# Substitutions in a minibinder against an archaeal MOSC domain-containing protein

Target sequence: MKDMQGSIVGLFASPTGGVPKRFVEHLQVTFNGCIGDRQNDRKHHGGPSRAVCLLTSDVLEELRAEGHPIEGGTTGENMLIAGIPRTLLDVGAVIKTKDVTLRITSDAPPCKTIKASFVDGRFKSLSHKREAQTTRWYAEVLKEGTLHTNEAIHIEPIN

Starting binder sequence: MTEEEKQKIADEYIKISKELPVLKYRLKKDPKGFKKEYKEIKKAFEEITKKFYKDVVGNNPYYKYIANLGDRLFKKIEKLYKENFK

The predicted pose of the binder on its target:
Amino acid sequence: MKDMQGSIVGLFASPTGGVPKRFVEHLQVTFNGCIGDRQNDRKHHGGPSRAVCLLTSDVLEELRAEGHPIEGGTTGENMLIAGIPRTLLDVGAVIKTKDVTLRITSDAPPCKTIKASFVDGRFKSLSHKREAQTTRWYAEVLKEGTLHTNEAIHIEPIN
Amino acid sequence: MTEEEKQKIADEYIKISKELPVLKYRLKKDPKGFKKEYKEIKKAFEEITKKFYKDVVGNNPYYKYIANLGDRLFKKIEKLYKENFK
């Protein structure tokens, strides 16, 4: 179904761990994280269960339309994806590309690191529990490989 | 043109496109200030957009996405302006 296929709009990494993460055309993904990327808070935002951070373009666009000074990578995400309804993203959902397989493990809670990127410091607006599923997602890696910008993705929804 | 110069153009485009949606919050508080700021940002956005499309976007899929988003945000603020000023 077309609802289960989307694309990678952008990929982002920060070797120093800051935000916004920089656009990269491709991103090598391992079981322990993205090569060339450092998590700001390694106790809370890293490790095998949180190897990749995802955001959907519709969430980004809603936040931009509300006036938040956000661009790709600003919320600390590694992947910005489009074409997948956000209602298909939840814990357990599987996302596949040609070379990489990911499984969503949790929502990615807002943190002070992204506070300056929100109007009046309202970075908690990016929270699954507070607003209409305006959240990021953490994923674990089931199959290592390289992600490419503009690459097709396929989601296997939770049954 | 150097890659550094292209990056500066991209950074300016993105900065201005981020400012577009913020302007709507000025409308209710200060309609005359909104009108003045809209005219200034419209001129700045149109100028940087020409440079962005000419020198930076190319075949880069992310910058194509960013350009499309900036255009859509500008159309929204332009519509708001036209609805409130004739």

The site centers on a target helix bearing Glu61 and Arg64 and the following loop, which includes Pro69 and Glu71. Beside them lie the target's hydrophobic Val9, Phe12 and Phe23. The 86-residue binder meets this surface mainly with its first and third helices.

All structures and outcomes here come from a computational model and, though plausible, have not been checked by experiment. Each candidate is built on and compared with the incumbent, the best design so far, and all substitutions are in the binder.

## Tyr65Lys

Problem: What does Tyr65Lys do in helix 3?

Solution: Predicted affinity falls sharply, and the model finds no reliable binding arrangement. Tyr65 rests against target Val9, Ser57 and Glu61 and hydrogen-bonds to Glu61. Lysine could pair with that glutamate, but apparently suits this partly hydrophobic spot poorly.

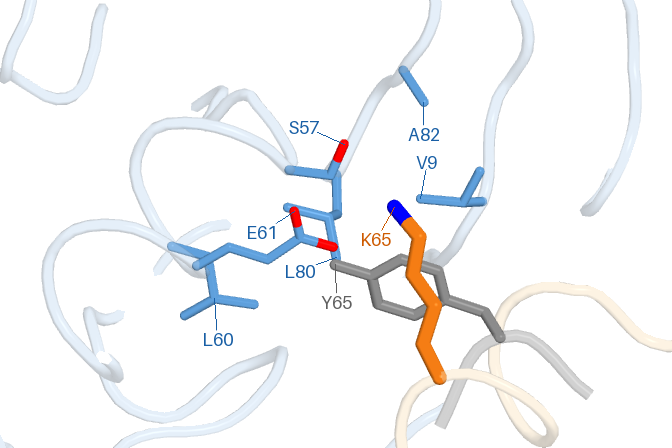
Tyr65Lys near target Val9, Ser57 and Glu61, with the old side chain gray, the new one orange and target residues blue. Only one of the repeated predictions is pictured each time, with dashes for its possible hydrogen bonds; the text counts only contacts that most of the models share.

## Pro61Ser

Problem: How does Pro61Ser, at the start of helix 3, fare?

Solution: It is predicted to bind better and becomes the incumbent. Proline touches target Thr149 and Asn150, serine only Asn150. Elsewhere, binder Lys18 and Leu73 gain contact with target Arg64 and Ala65, respectively. A less constrained backbone may let the helices settle more closely.

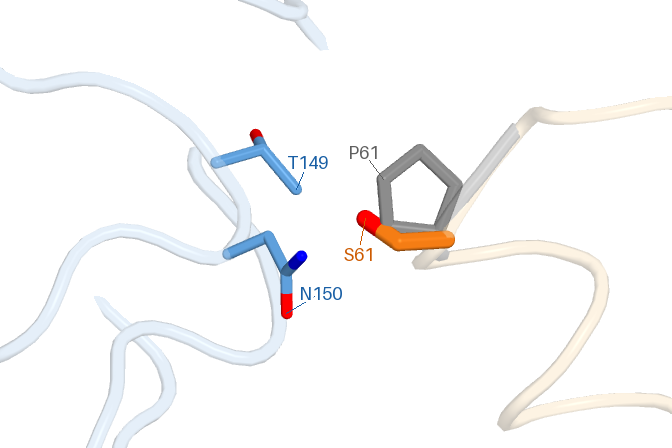
Pro61Ser beside target Thr149 and Asn150.

## Pro21Phe/Leu73Glu

Problem: What follows from Pro21Phe/Leu73Glu, one substitution in each contacting helix?

Solution: The candidate scores far below the incumbent. Phe21 reaches target His68 and Pro69 but leaves Ala65, and Glu73 trades leucine's packing for a salt bridge to target Arg64. The binder shifts, and its Ser17 and Lys18 lose hold of that arginine. The new contacts may come at the cost of overall fit.

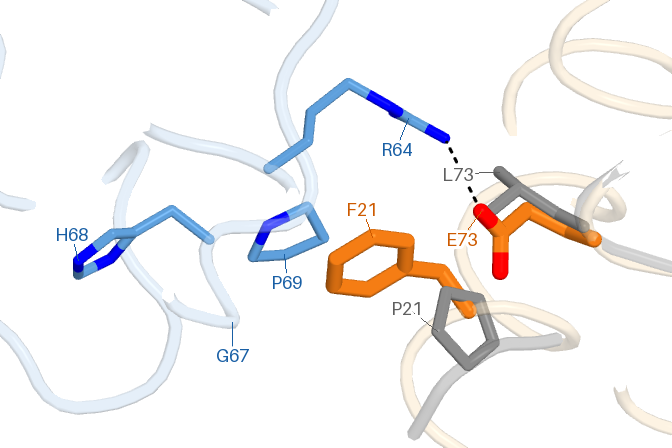
Pro21Phe/Leu73Glu near target Arg64, His68 and Pro69, with the old binder laid onto the new pose.

## Lys29Gly/Leu73Phe

Problem: Does Lys29Gly/Leu73Phe help or hurt?

Solution: The pair is predicted to be strongly deleterious. Neither residue at position 29 makes lasting target contact, and Phe73 touches target Arg64 and Ala65 as leucine does. However, binder Lys18 loses its salt bridge to target Glu71. Glycine may weaken helix 1, or the ring may nudge the binder aside.

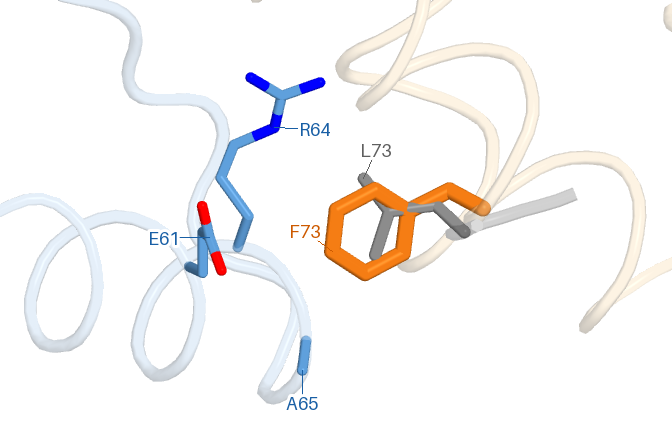
Leu73Phe beside target Arg64 and Ala65.

## Tyr62Ile/Tyr65Trp

Problem: What happens to the helix 3 interface with Tyr62Ile/Tyr65Trp?

Solution: The candidate is predicted to bind far worse and cannot be placed with confidence. Tyr62 lies against target Val9, Phe12 and Phe23 and hydrogen-bonds to the target's Gly72 backbone. Isoleucine lacks its ring and hydroxyl, while tryptophan may be too bulky at position 65. Either could be responsible.

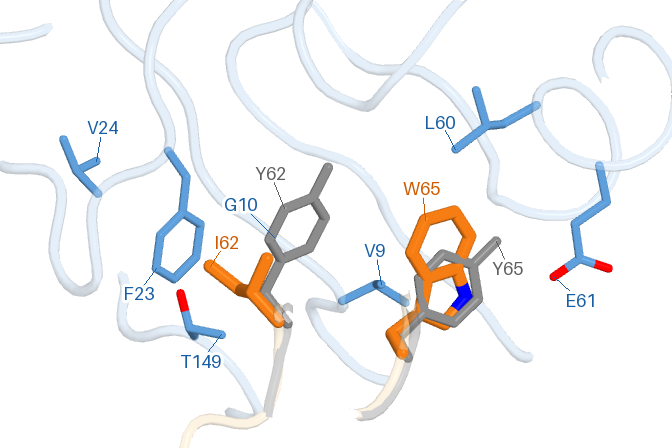
Tyr62Ile/Tyr65Trp laid onto the earlier design's pose, near target Val9, Phe23 and Glu61.

## Lys18Arg/Asn60Ala

Problem: How does Lys18Arg/Asn60Ala compare with the incumbent?

Solution: It scores below the incumbent. Arg18 still touches target Arg64 and Pro69, but gives up lysine's salt bridge to Glu71 and hydrogen bond to the Pro69 backbone. Ala60 loses asparagine's contact with target Phe23. A new salt bridge from binder Glu19 to target Arg122 seems insufficient compensation.

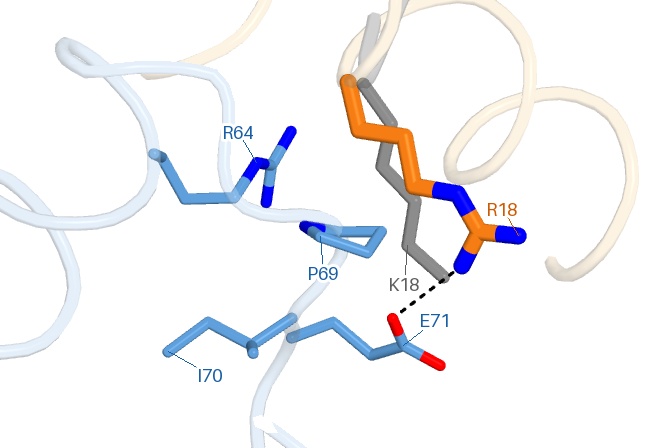
Lys18Arg near target Arg64, Pro69, Ile70 and Glu71.

## Ser17Asp/Tyr65His

Problem: What is the effect of Ser17Asp/Tyr65His?

Solution: Predicted affinity falls steeply, leaving the binder's position uncertain. Ser17 hydrogen-bonds to target Arg64. Aspartate could do likewise, but brings negative charge near target Glu71. Histidine is shorter than tyrosine and may not span target Val9 and Glu61. The two effects cannot be separated.

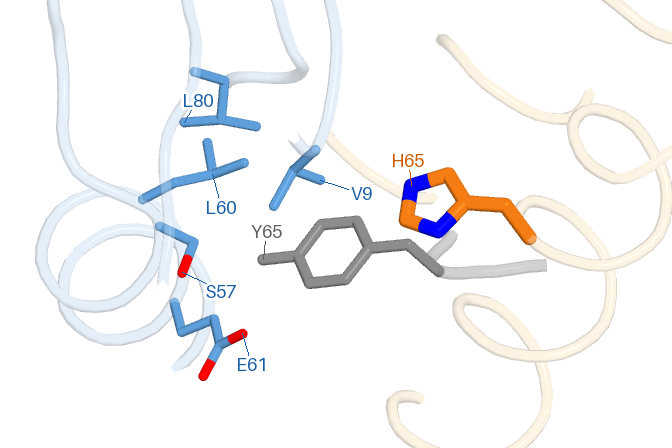
Tyr65His laid onto the earlier design's pose, near target Val9, Ser57 and Glu61.

## Pro21Met/Tyr65Ile

Problem: How does the target respond to Pro21Met/Tyr65Ile?

Solution: This candidate scores far below the incumbent, with no convincing docked arrangement. Compact Pro21 fits against target Arg64, Ala65 and Gly67, where methionine may lack room. Ile65 is hydrophobic but cannot reproduce tyrosine's hydrogen bond to target Glu61.

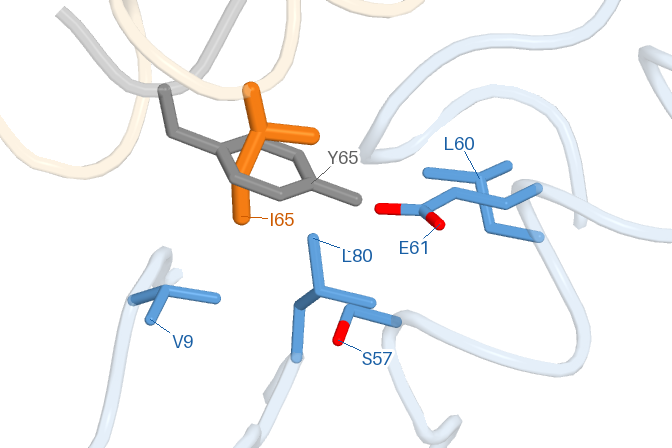
Tyr65Ile near target Val9, Ser57 and Glu61.

## Tyr25Arg/Ile66Gln

Problem: What does Tyr25Arg/Ile66Gln change in helices 1 and 3?

Solution: Predicted affinity rises, making this the incumbent. Gln66 hydrogen-bonds to target Glu71, whereas isoleucine has no stable target contact. Arg25 abandons tyrosine's contacts with target Glu66, Phe123 and Leu126 and sits near target Arg122, normally an unfavorable pairing.

Helix 1 also changes partners: its Gln7 and Asp11 engage target Arg22, the latter through a salt bridge, and its Ser17 hydrogen-bonds to target Glu71, while its Lys18 loses the salt bridge there. This redistribution may account for the gain.

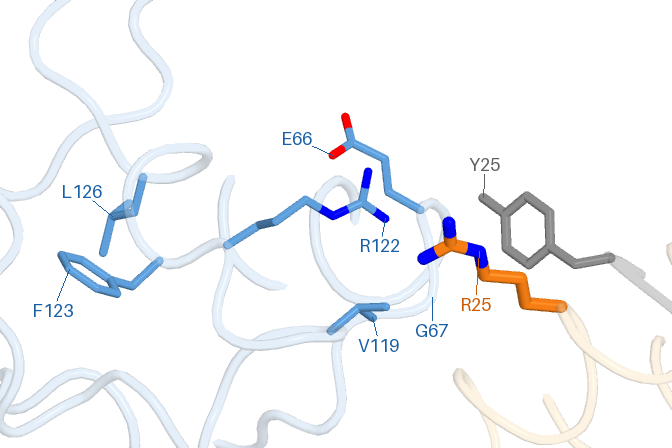
Tyr25Arg near target Glu66, Arg122, Phe123 and Leu126.

## Lys18Arg/Gln66Ile

Problem: What results from Lys18Arg/Gln66Ile, which restores the original residue 66?

Solution: The pair is predicted to be roughly neutral, and the incumbent stays. Ile66 only grazes target Glu71, losing glutamine's hydrogen bond. Arg18 adds hydrogen bonds to target Ser117 and the Pro69 backbone. The effects may cancel, or both may be small.

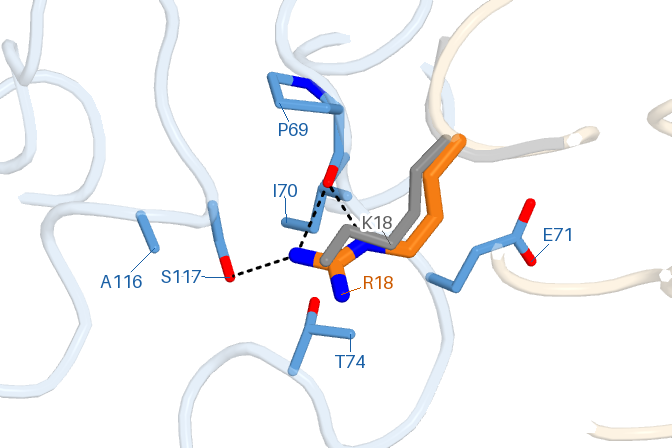
Lys18Arg near target Pro69, Glu71, Thr74 and Ser117.

## Asp11Ser/Pro21Leu

Problem: Where does Asp11Ser/Pro21Leu leave helix 1?

Solution: The candidate is predicted to bind much worse. Ser11 loses aspartate's salt bridge to target Arg22. Leu21 touches target Arg64 and Pro69, but leaves proline's partners Gly67 and His68. Binder Gln66 also loses its hydrogen bond to target Glu71. Lost charge pairing and added bulk could both contribute.

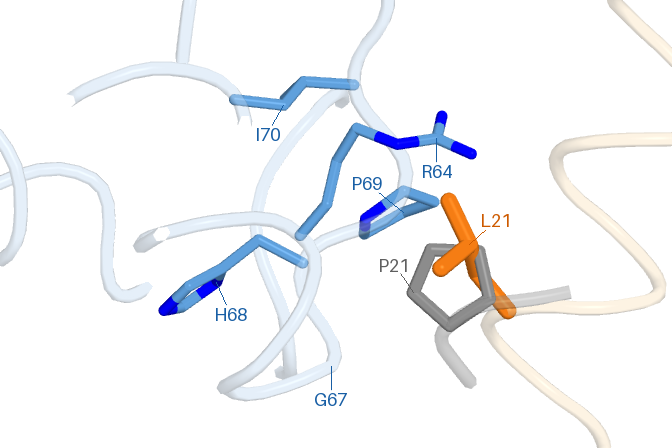
Pro21Leu near target Arg64, Gly67, His68 and Pro69.

## Arg72His

Problem: What does Arg72His do farther along helix 3?

Solution: It is predicted to be highly deleterious, and the model cannot settle on a complex. Arg72 forms a salt bridge with target Glu61. Histidine, shorter and mostly uncharged, is probably a poor match for this acidic neighbor.

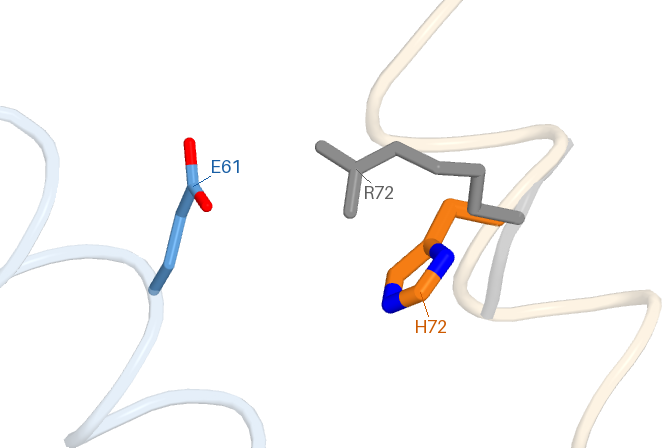
Arg72His laid onto the earlier design's pose, beside target Glu61.

## Arg72Phe

Problem: How does Arg72Phe fare at the same position?

Solution: Predicted affinity falls a long way, again without a dependable pose. Phenylalanine offers target Glu61 neither charge nor a hydrogen bond. Together with the histidine result, this suggests that uncharged rings are unwelcome here.

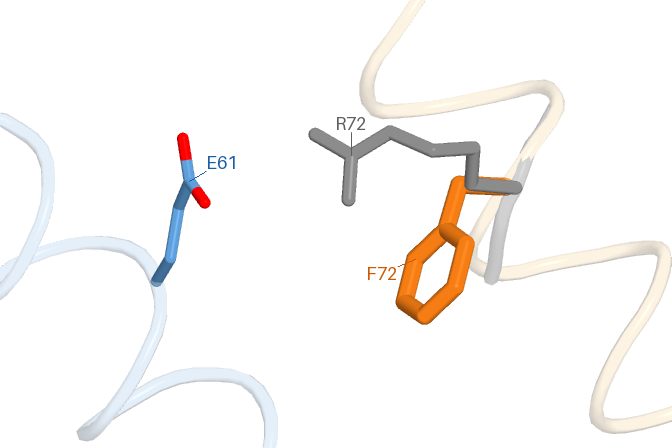
Arg72Phe laid onto the earlier design's pose, beside target Glu61.

## Arg25Tyr

Problem: What happens when Arg25Tyr restores the starting residue?

Solution: The candidate scores far below the incumbent. Tyrosine regains target Phe123 and its hydrogen bond to the Glu66 backbone, and binder Lys18 recovers its salt bridge to target Glu71. But binder Gln7 loses target Arg22, and binder Ser17 loses target Glu71.

This lone substitution shows that Arg25 matters alongside Gln66. Its own contacts do not explain why; it may influence how helix 1 lies.

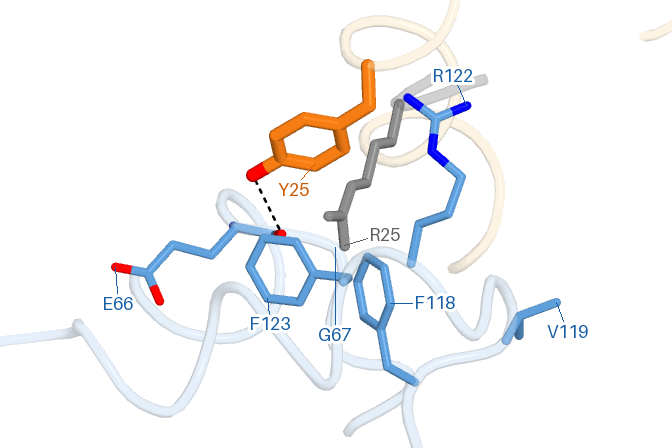
Arg25Tyr near target Glu66, Arg122 and Phe123.

## Gly70Met

Problem: What comes of adding a side chain with Gly70Met?

Solution: A large fall in predicted affinity follows. Glycine just brushes target Arg64, while methionine presses against target Glu71. Binder Ile14 loses that glutamate, and binder Lys18 loses target Ile70, suggesting that the added bulk crowds helix 1 away from the loop.

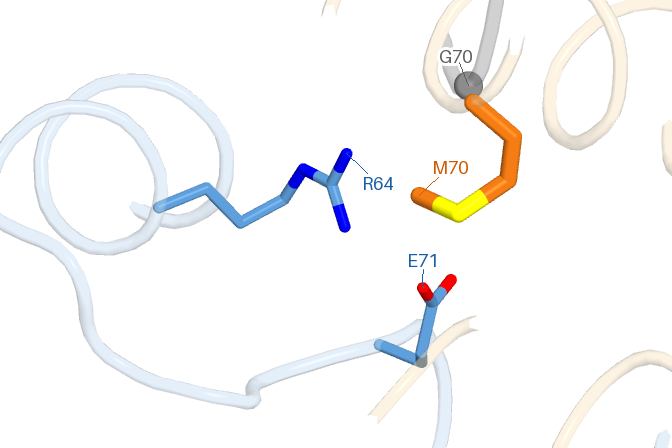
Gly70Met near target Arg64 and Glu71.

## Leu69Asp

Problem: How does the negative charge of Leu69Asp affect the interface?

Solution: The candidate scores about level with the incumbent, which is retained. Leucine lies against target Glu61 and Arg64. Aspartate forms a salt bridge with the arginine but approaches the like-charged glutamate, so attraction and repulsion plausibly offset each other.

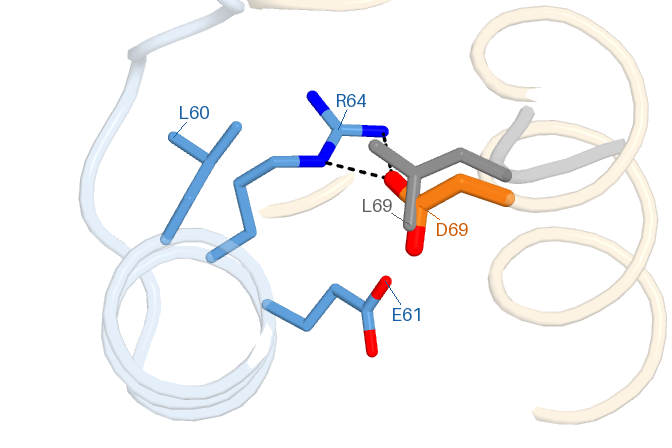
Leu69Asp near target Glu61 and Arg64.

## Arg72Lys

Problem: What does Arg72Lys do beside target Glu61?

Solution: Predicted affinity is essentially unchanged, and the incumbent stays. Lysine makes no persistent target contact, so arginine's salt bridge appears dispensable. What separates both from histidine and phenylalanine may be a flexible, positively charged side chain.

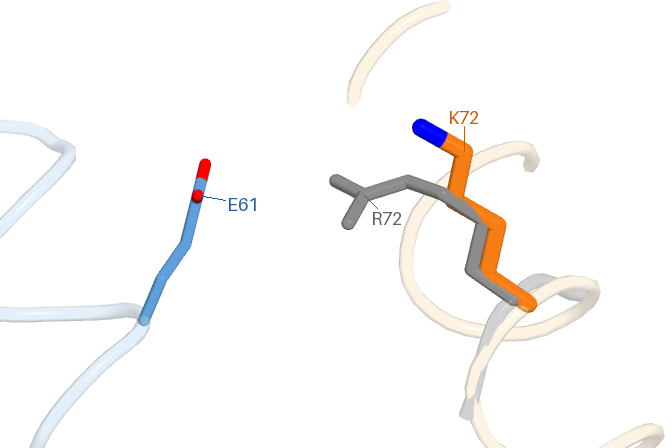
Arg72Lys beside target Glu61.

## Tyr65Ser

Problem: What is the effect of a small side chain in Tyr65Ser?

Solution: It is predicted to bind worse and is set aside. Serine scarcely reaches target Val9 and loses tyrosine's packing and hydrogen bond with target Glu61. Binder Gln7 and Ser17 also lose target Arg22 and Glu71, respectively. Unlike the larger replacements, tried on earlier incumbents, serine leaves a recognizable complex, perhaps because a gap is easier to accommodate than a mismatched side chain.

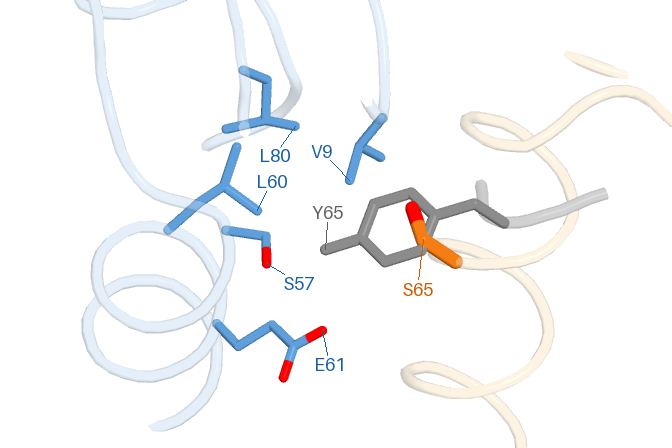
Tyr65Ser near target Val9, Ser57 and Glu61.

## The final design

The best design carries Tyr25Arg/Pro61Ser/Ile66Gln. It is predicted to bind far better than the starting binder, and its interface is modelled with confidence.

Final binder sequence: MTEEEKQKIADEYIKISKELPVLKRRLKKDPKGFKKEYKEIKKAFEEITKKFYKDVVGNNSYYKYQANLGDRLFKKIEKLYKENFK

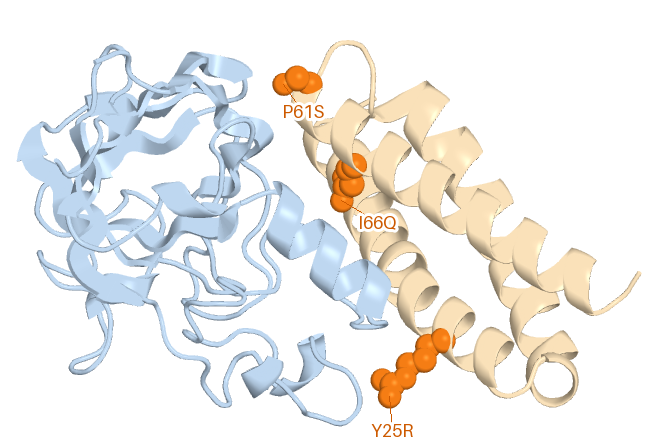
The final complex, with the target pale blue, the binder pale orange and side chains that differ from the start as orange spheres.

## What this target wants from a binder

On binder helix 3, the predictions favor Tyr65, whose ring meets target Val9 and whose hydroxyl suits target Glu61. Tyr62 covers the target's Val9, Phe12 and Phe23 patch, though it is never changed alone. Serine is preferred to proline at binder position 61, and position 72 takes arginine or lysine. Position 69 accepts leucine or aspartate. Gln66 offers a hydrogen bond to target Glu71, but its separate value is unresolved.

On binder helix 1, the predictions favor arginine over tyrosine at position 25, despite the nearby target Arg122. The best design also pairs acidic Asp11 with target Arg22, places small, polar Ser17 between target Arg64 and Glu71, and lays Lys18 and compact Pro21 along the target loop.

The predictions argue against replacing binder Tyr65, putting rings at position 72 or adding bulk at Gly70. Larger residues at position 21 and replacements of Leu73 also look risky, although these are tested only in pairs. Throughout, a new contact is best judged together with the contacts it displaces.